# Single swaps in a minibinder against the C. elegans Metaxin-2 homolog

The target was the Metaxin-2 homolog from Caenorhabditis elegans.

Target sequence: MSSSGVITQLVTDALSMNAAQDWEDVSLFTPYLNDQALMYDFADCLAVQTFLRMTSLPFNVRQRPNVDFISPDGVVPLLKINKTLITGFNAIVDFVHKKGVTLTSHLSETQVADMRANISMIEHLLTTVEKFVLWNHDETYDKVTKLRYGSVYHWPLSSVLPFVKRRKILEELSDKDWDTKTMDEVGEQADKVFRALSAQLGSQKYLTGDLPTEADALLFGHMYTLITVR

Starting binder sequence: MSERERQVQELMDVLDELLFDLPDGVYSREELGELDVLYGMVRYLLKNIDNFSEEDRAIYNFVKKELKEEFGIEV

The predicted pose of the binder on its target:
Amino acid sequence: MSSSGVITQLVTDALSMNAAQDWEDVSLFTPYLNDQALMYDFADCLAVQTFLRMTSLPFNVRQRPNVDFISPDGVVPLLKINKTLITGFNAIVDFVHKKGVTLTSHLSETQVADMRANISMIEHLLTTVEKFVLWNHDETYDKVTKLRYGSVYHWPLSSVLPFVKRRKILEELSDKDWDTKTMDEVGEQADKVFRALSAQLGSQKYLTGDLPTEADALLFGHMYTLITVR
Amino acid sequence: MSERERQVQELMDVLDELLFDLPDGVYSREELGELDVLYGMVRYLLKNIDNFSEEDRAIYNFVKKELKEEFGIEV
């Protein structure tokens, strides 16, 4: 083996050791996925787990009842590494990229832009549709959302915390001018998203071609949730 | 850092340890939920540290009282 090959191996080993030291005792904090998490939070938590597994980065899932109170913007899941807390799918993906681990090194700049547009469409439109259905519709709130979100508590917190959360979500929907939409209009928005994603996918295995990216992890999280969680 | 900021940071450091450094099973789901809410309150106080109102001081005192009375932790 040439001296160049030995030097290359030594550098590779040092980089691997540094990455391992930086990525130790990593915890992913989620709501209680089976009992409490609503559709959009379950989807995002599954998306992050899928993404991290696609990168082969190890992590432990730890469930907490009010994880969204820890997050400044109410966004879950939370990644905890040492004293650093990173919240939400996009911030976690960005953090992993800054550590030198990426799923997009094979993509052109145009393909990355298309991937980011797909992520944005899922994050802005599908999540908003899901929040509208769960929090804006009175019957769904009373029969499903309130009971599930508050399920880990005894009364009165089982009612108070869902009520407080509902106010926040309804304000968010109002800021987007969604509070005046009908269920039929919301359904049409969901249909547009699915048609656009289907067109982007075409006959390809993944959204960008033959290899999966973070956009595929996000799509998987939402599609799995829509298929399995009623 | 100011004395006020140090006091609020001490609450944050305690809550950070309770939520993130302890193994599962030390606290019930309800207790963890309360600790999560207290953490959010202290994060809010740190965000507003330069414009600390009487209401913010009441929140600080509330968090300190809850840690002592409900969890046996004196900060």
């Amino acid at each position: 083996m040439s001296s160049s090959g030995v030097i290359t191996q030594l550098v590779t080993d040092a980089l691997s050791m540094n990455a391992a030291q930086d990525w130790e005792d990593v915890s992913l904090f989620t709501p209680y996925l089976n009992d409490q998490a609503l559709m959009y939070d379950f989807a995002d938590c599954l998306a992050v787990q899928t993404f991290l597994r696609m990168t082969s980065l190890p992590f432990n899932v730890r469930q907490r009842p009010n994880v969204d109170f820890i997050s400044p913007d109410g966004v879950v899941p939370l990644l905890k590494i040492n004293k650093t807390l990173i919240t939400g799918f996009n911030a976690i993906v960005d953090f992993v990229h800054k550590k030198g681990v990426t799923l997009t090194s094979h993509l052109s700049e145009t393909q990355v832009a298309d991937m980011r547009a797909n992520i944005s469409m899922i994050e802005h439109l599908l999540t908003t549709v899901e929040k509208f259905v769960l929090w804006n519709h009175d019957e769904t709130y009373d029969k499903v959302t309130k009971l599930r979100y508050g399920s880990v508590y005894h009364w009165p917190l089982s009612s108070v915390l869902p009520f407080v959360k509902r106010r926040k979500i309804l304000e968010e929907l109002s800021d987007k001018d969604w509070d005046t939409k009908t269920m039929d209009e919301v359904g049409e928005q969901a249909d547009k998203v699915f048609r656009a994603l289907s067109a982007q996918l075409g006959s390809q295995k993944y959204l960008t071609g033959d290899l999966p990216t973070e956009a595929d992890a996000l799509l998987f999280g939402h599609m799995y949730t829509l298929i399995t969680v009623r | 850092m100011s004395e006020r900021e140090r006091q609020v940071q001490e609450l944050m450091d305690v809550l950070d340890e309770l939520l993130f450094d302890l193994p599962d099973g030390v606290y019930s789901r309800e207790e963890l939920g309360e600790l999560d809410v207290l953490y959010g309150m202290v994060r809010y106080l740190l965000k507003n540290i330069d414009n600390f109102s009487e209401e913010d001081r009441a929140i600080y005192n509330f968090v300190k009282k809850e840690l002592k009375e409900e969890f046996g932790i004196e900060v």

All structures and binding changes described here were computed, and none was checked by experiment.

## Trial 1: P23W

Honestly, the P23W mutant looked like a big step backward in predicted binding, so the starting design remained the parent sequence. P23, in the binder's loop, had only grazed target R62, and with tryptophan the binder could not be placed reliably. Proline restricts the backbone, so the swap may have disturbed the loop's shape, or the indole may have been too bulky.

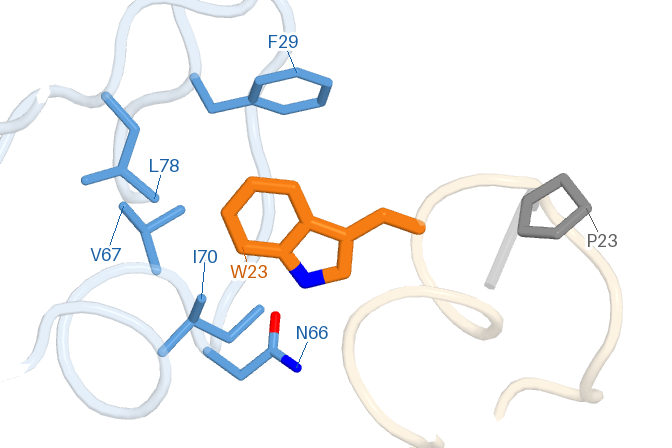
P23W, with the old binder laid onto the new pose, showing the old side chain in gray, the new one in orange, and target F29, N66, V67, I70 and L78 in blue. Each close-up shows one of several predicted models, with close polar atoms joined by dashes; the discussion ignores those that don't recur across predictions.

## Trial 2: V37I

Checked in silico, V37I looked like a wash and was not kept. V37, on the binder's second helix, rested against target F69, and the larger isoleucine reached target Y153 as well. Binder Y39, G40 and R43 gained contacts, but binder G33 and D36 each lost one with target N66, so the changes may have canceled out.

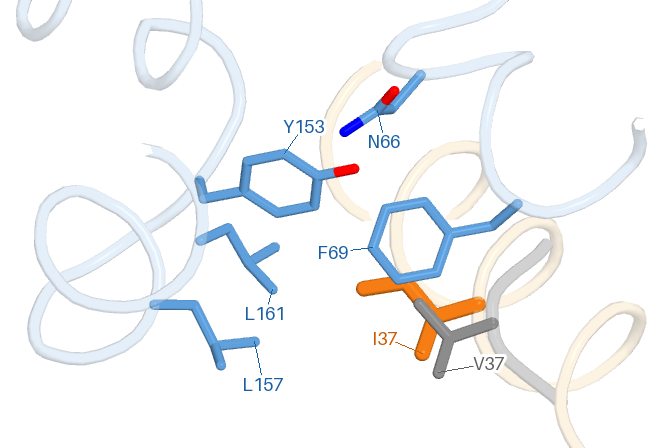
V37I beside target N66, F69 and Y153.

## Trial 3: F20M

In models of the complex, the F20M variant bound far less favorably than the parent sequence, and it was dropped. F20, on the binder's first helix, had nestled against target F29, I70 and K80 while its backbone hydrogen-bonded to target R62. Methionine gave no trustworthy binding pose, suggesting that a flexible hydrophobic chain could not replace the broad, rigid ring.

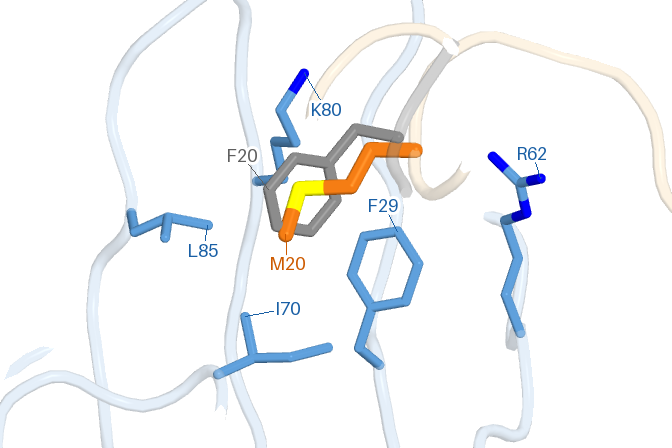
F20M among target F29, R62, I70, K80 and L85.

## Trial 4: Y44K

Y44K was predicted to strengthen binding, and the variant became the parent sequence. Neither tyrosine nor lysine at this spot on the binder's second helix made lasting contact with the target, so the contacts did not explain the gain.

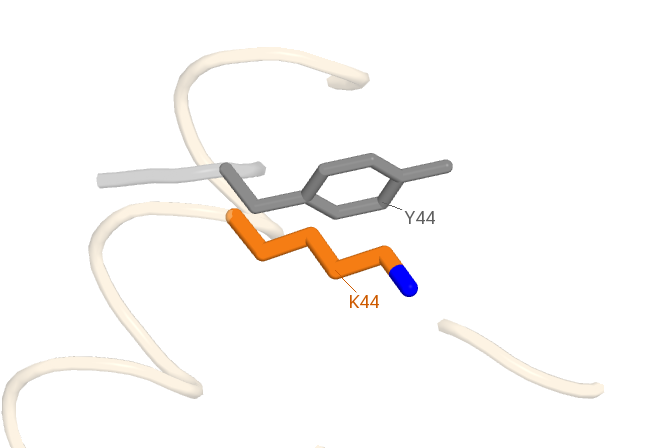
Y44K, with no target residue near enough to draw.

## Trial 5: D36Q

The D36Q mutant looked like an improvement in the predictions and was carried forward. On the binder's second helix, D36 had formed a salt bridge with target R64, hydrogen-bonded to the backbone of target N66, and touched N66 and I70. Glutamine bonded to the backbone of target P65 instead and lay against P65, F69 and I70.

Binder F20 also reached target L78, and binder D21 and D24 gained salt bridges to target K80 and R64, respectively. A neutral side chain probably suited this largely nonpolar patch better, since burying a carboxylate is costly.

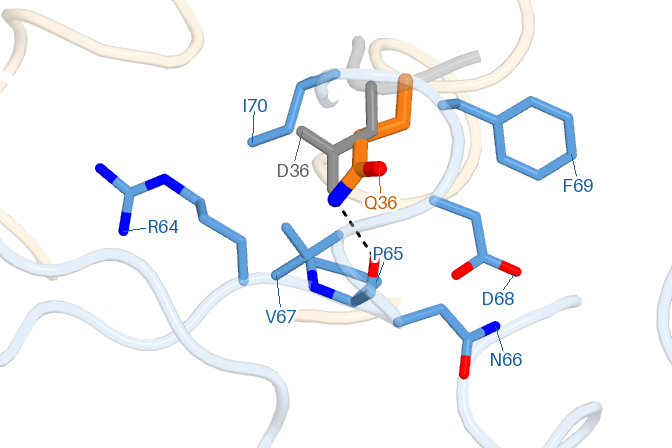
D36Q near target R64, P65, N66, F69 and I70.

## Trial 6: G40P

In silico, G40P looked like a slight upgrade, and it joined the parent sequence. G40, on the binder's second helix, had hardly reached target F69, whereas proline's ring sat against it. That nonpolar contact may have just outweighed two losses: binder L19 against target I70, and the hydrogen bond from binder R43 to the backbone of target F69.

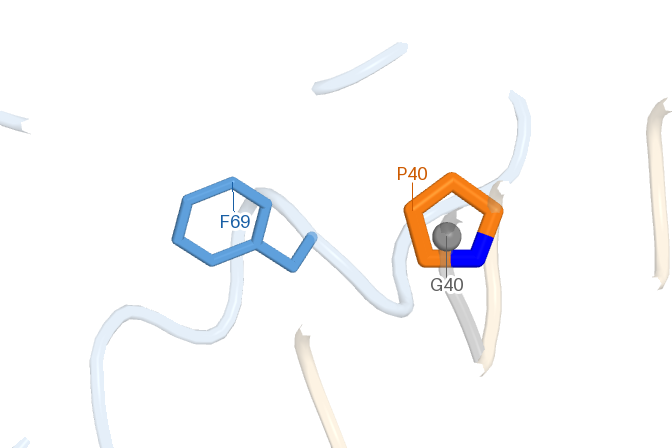
G40P next to target F69.

## Trial 7: L22Q

Modelled with the target, the L22Q variant bound less favorably than the parent sequence and was discarded. This binder loop position hydrogen-bonded to target R62 through its backbone both before and after the swap. Binder Q36 traded target I70 for contacts with N66 and Y153, and binder E30 lost touch with target H154, but these shifts offered no clear explanation.

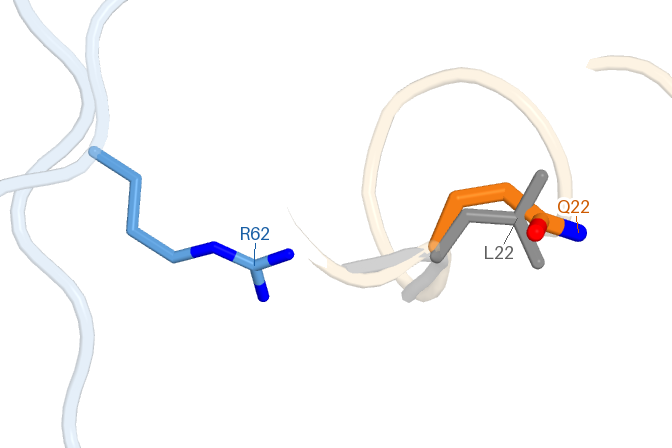
L22Q alongside target R62.

## Trial 8: R29V

R29V was predicted to weaken binding sharply, so the arginine stayed. From the binder's second helix, R29 had leaned on target Y32 and V152 and formed a salt bridge with target D35. Valine touched target P65, V152 and Y153 but gave up Y32 and D35. New contacts from binder D16, E30 and L32 did not compensate, suggesting that arginine's reach and charge mattered.

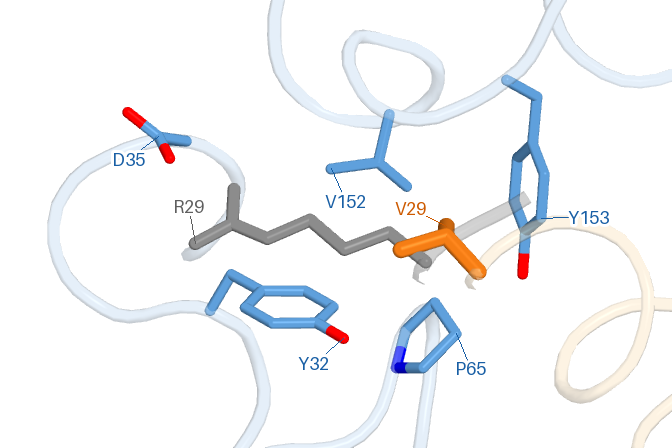
R29V with target Y32, D35, P65, V152 and Y153.

## Trial 9: L22T

Honestly, the L22T mutant looked like a wash in the predictions, and the parent sequence kept its leucine. With threonine, the binder's loop backbone bonded to target R64 as well as R62. Binder L19 and Q36 also gained contacts, perhaps offset by the lost salt bridge between binder D24 and target R62.

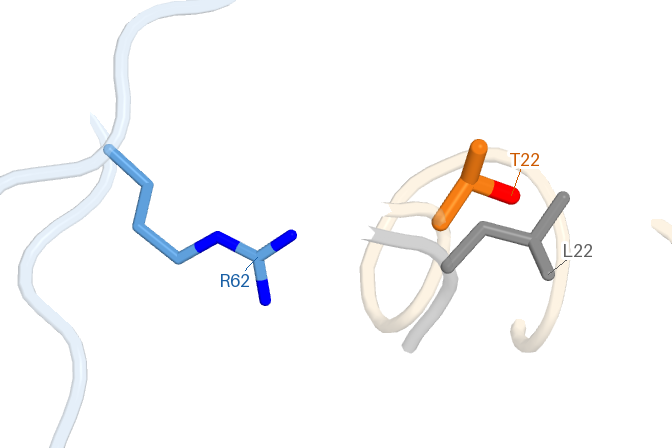
L22T beside target R62.

## Trial 10: P40A

Checked computationally, P40A came out about even, so proline stayed. Alanine covered target F69 as proline had, while binder L32 gained contact with target R64 and binder R43 regained its bond to the F69 backbone. A small nonpolar side chain seemed sufficient, with no special need for the ring.

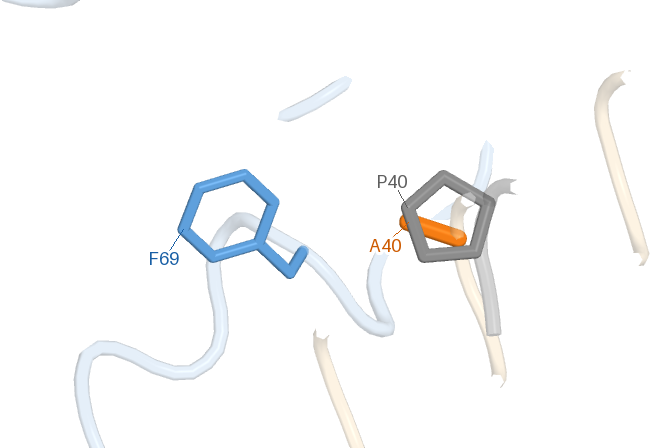
P40A next to target F69.

## Trial 11: Q36A

In the modelled complex, the Q36A variant bound more favorably than the parent sequence and replaced it. Alanine gave up glutamine's hydrogen bond and packing with target P65, keeping only target I70. Meanwhile, binder L19 met target I70, binder L32 met target R64, and the backbone of binder G33 bonded to target Y153. Trimming the side chain plausibly let the surrounding binder surface settle closer.

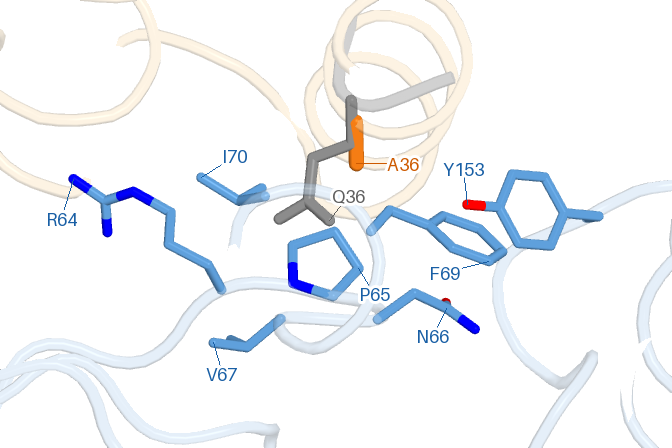
Q36A near target R64, P65, F69, I70 and Y153.

## Trial 12: A36S

A36S was predicted to leave binding about unchanged and was not adopted. Where alanine had rested on target I70, serine only brushed target P65, F69, I70 and Y153. Binder F20, L32 and G33 each lost a contact, while binder E34 gained a hydrogen bond to target H154. Being small and uncharged may have mattered more here than any particular contact.

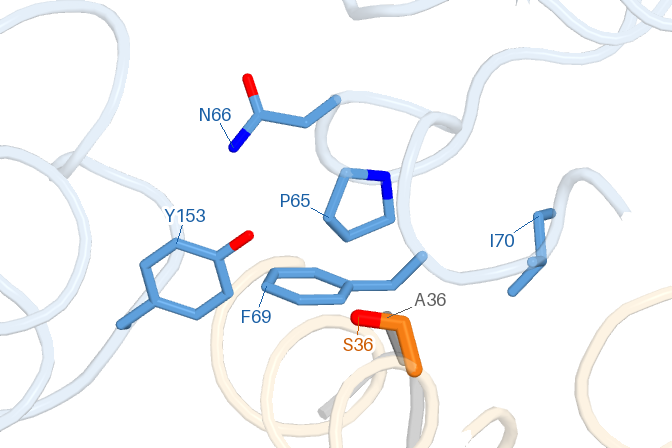
A36S among target P65, N66, F69, I70 and Y153.

## Trial 13: L22E

The L22E mutant looked no better or worse in predicted binding, and the parent sequence stood. The binder's backbone bond to target R62 persisted, and no other contacts changed. A backbone role would fit the tolerance for glutamate and threonine, though it left glutamine's poorer result unexplained.

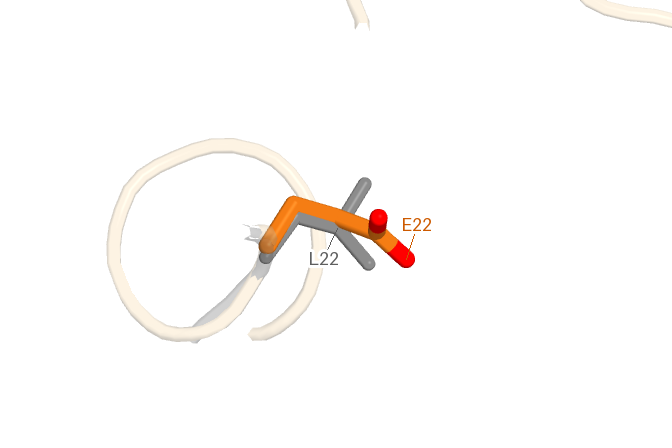
L22E, with no target residue close enough to show.

## Trial 14: G33N

In silico, G33N looked like a major downgrade and was dropped. G33, on the binder's second helix, had bonded to target Y153 through its backbone. Asparagine kept that bond, added one to the backbone of target V152, and pressed against target P65 and Y153.

Despite further gains elsewhere, binder F20, L32 and V37 lost their packing with target L85, P65 and F69, respectively. The added side chain may have wedged these nonpolar surfaces apart.

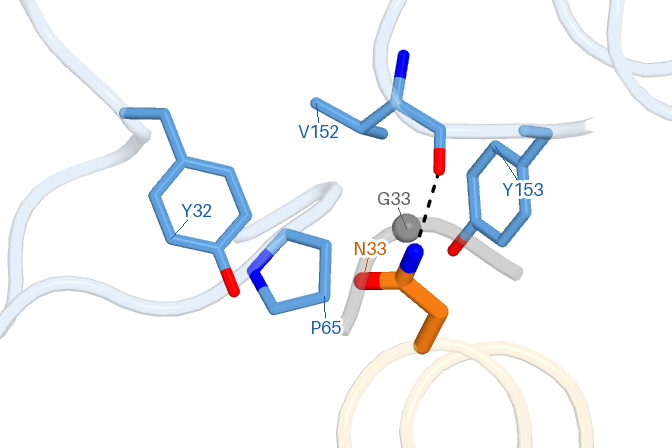
G33N with target Y32, P65, V152 and Y153.

## Trial 15: R43Y

Modelled on the target, the R43Y variant bound about as favorably as the parent sequence, which was retained. R43, on the binder's second helix, had hydrogen-bonded to the backbones of target F69, I70 and S71 and lain against P72. Tyrosine kept only the P72 contact, and binder A36 lost touch with target I70. Aromatic rings pair well with proline, which might have offset those losses.

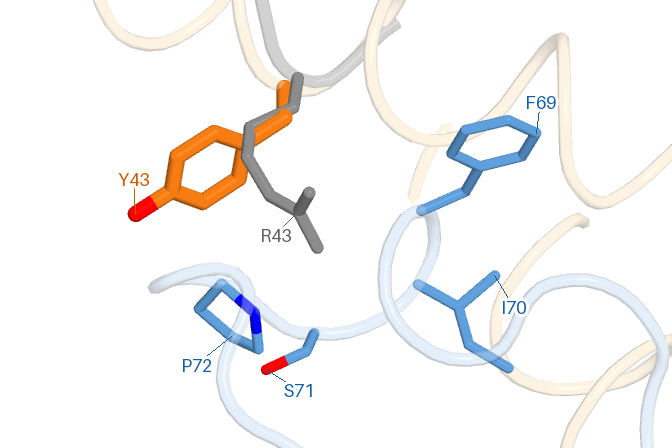
R43Y beside target F69, I70, S71 and P72.

## Trial 16: G33L

G33L was predicted to weaken binding greatly, so glycine stayed. Leucine contacted target P65, N66 and Y153 but lacked glycine's backbone bond to Y153. Although binder D16 gained a salt bridge with target K80, binder F20 came off target I70 and L78, and binder V37 came off target F69. As with asparagine, extra bulk seemed to unseat the packing elsewhere.

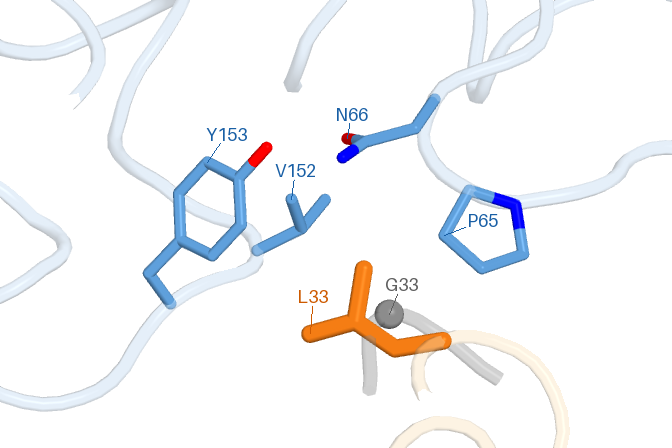
G33L near target P65, N66, V152 and Y153.

## The final design and what the target wanted

The best design came from trial 11 and carried Y44K, G40P and D36A, the last reached by way of glutamine. It was predicted to bind far better than the start, with a confidently modelled interface.

Final binder sequence: MSERERQVQELMDVLDELLFDLPDGVYSREELGELAVLYPMVRKLLKNIDNFSEEDRAIYNFVKKELKEEFGIEV

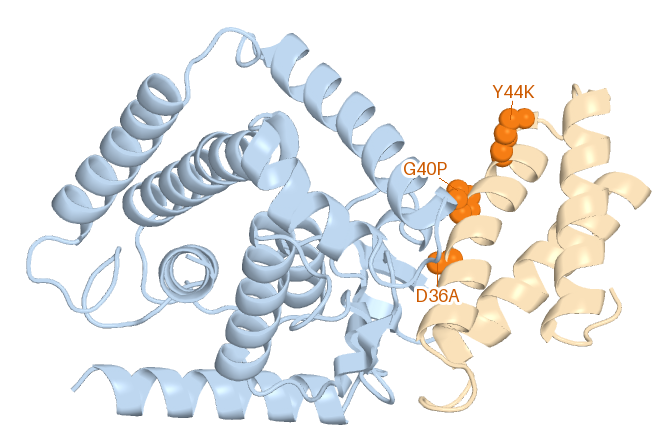
The whole final complex, with the target in pale blue, the binder in pale orange, and side chains that differ from the start as orange spheres.

The predictions favored two anchors on the binder: the aromatic F20 against target F29, I70, L78, K80 and L85, and the long, positive R29 at target Y32 and D35. The backbones of binder L19, F20 and L22 held target R62 and R64, while the acidic binder residues D21 and D24 paired with target K80 and those two arginines.

Along the binder's second helix, the predictions favored a low profile against target F69, I70 and Y153: glycine at 33, alanine or serine at 36, valine or isoleucine at 37, and proline or alanine at 40. Either arginine or tyrosine served at binder position 43, and lysine beat tyrosine at 44 for no visible reason.

The binder swaps they disfavored were added bulk at 33, methionine at 20, tryptophan at 23, valine at 29 and, less severely, glutamine at 22. Aspartate and glutamine at 36 also trailed alanine. Extra contacts were no guarantee of better predicted binding, especially when they cost the packing of binder F20 and V37.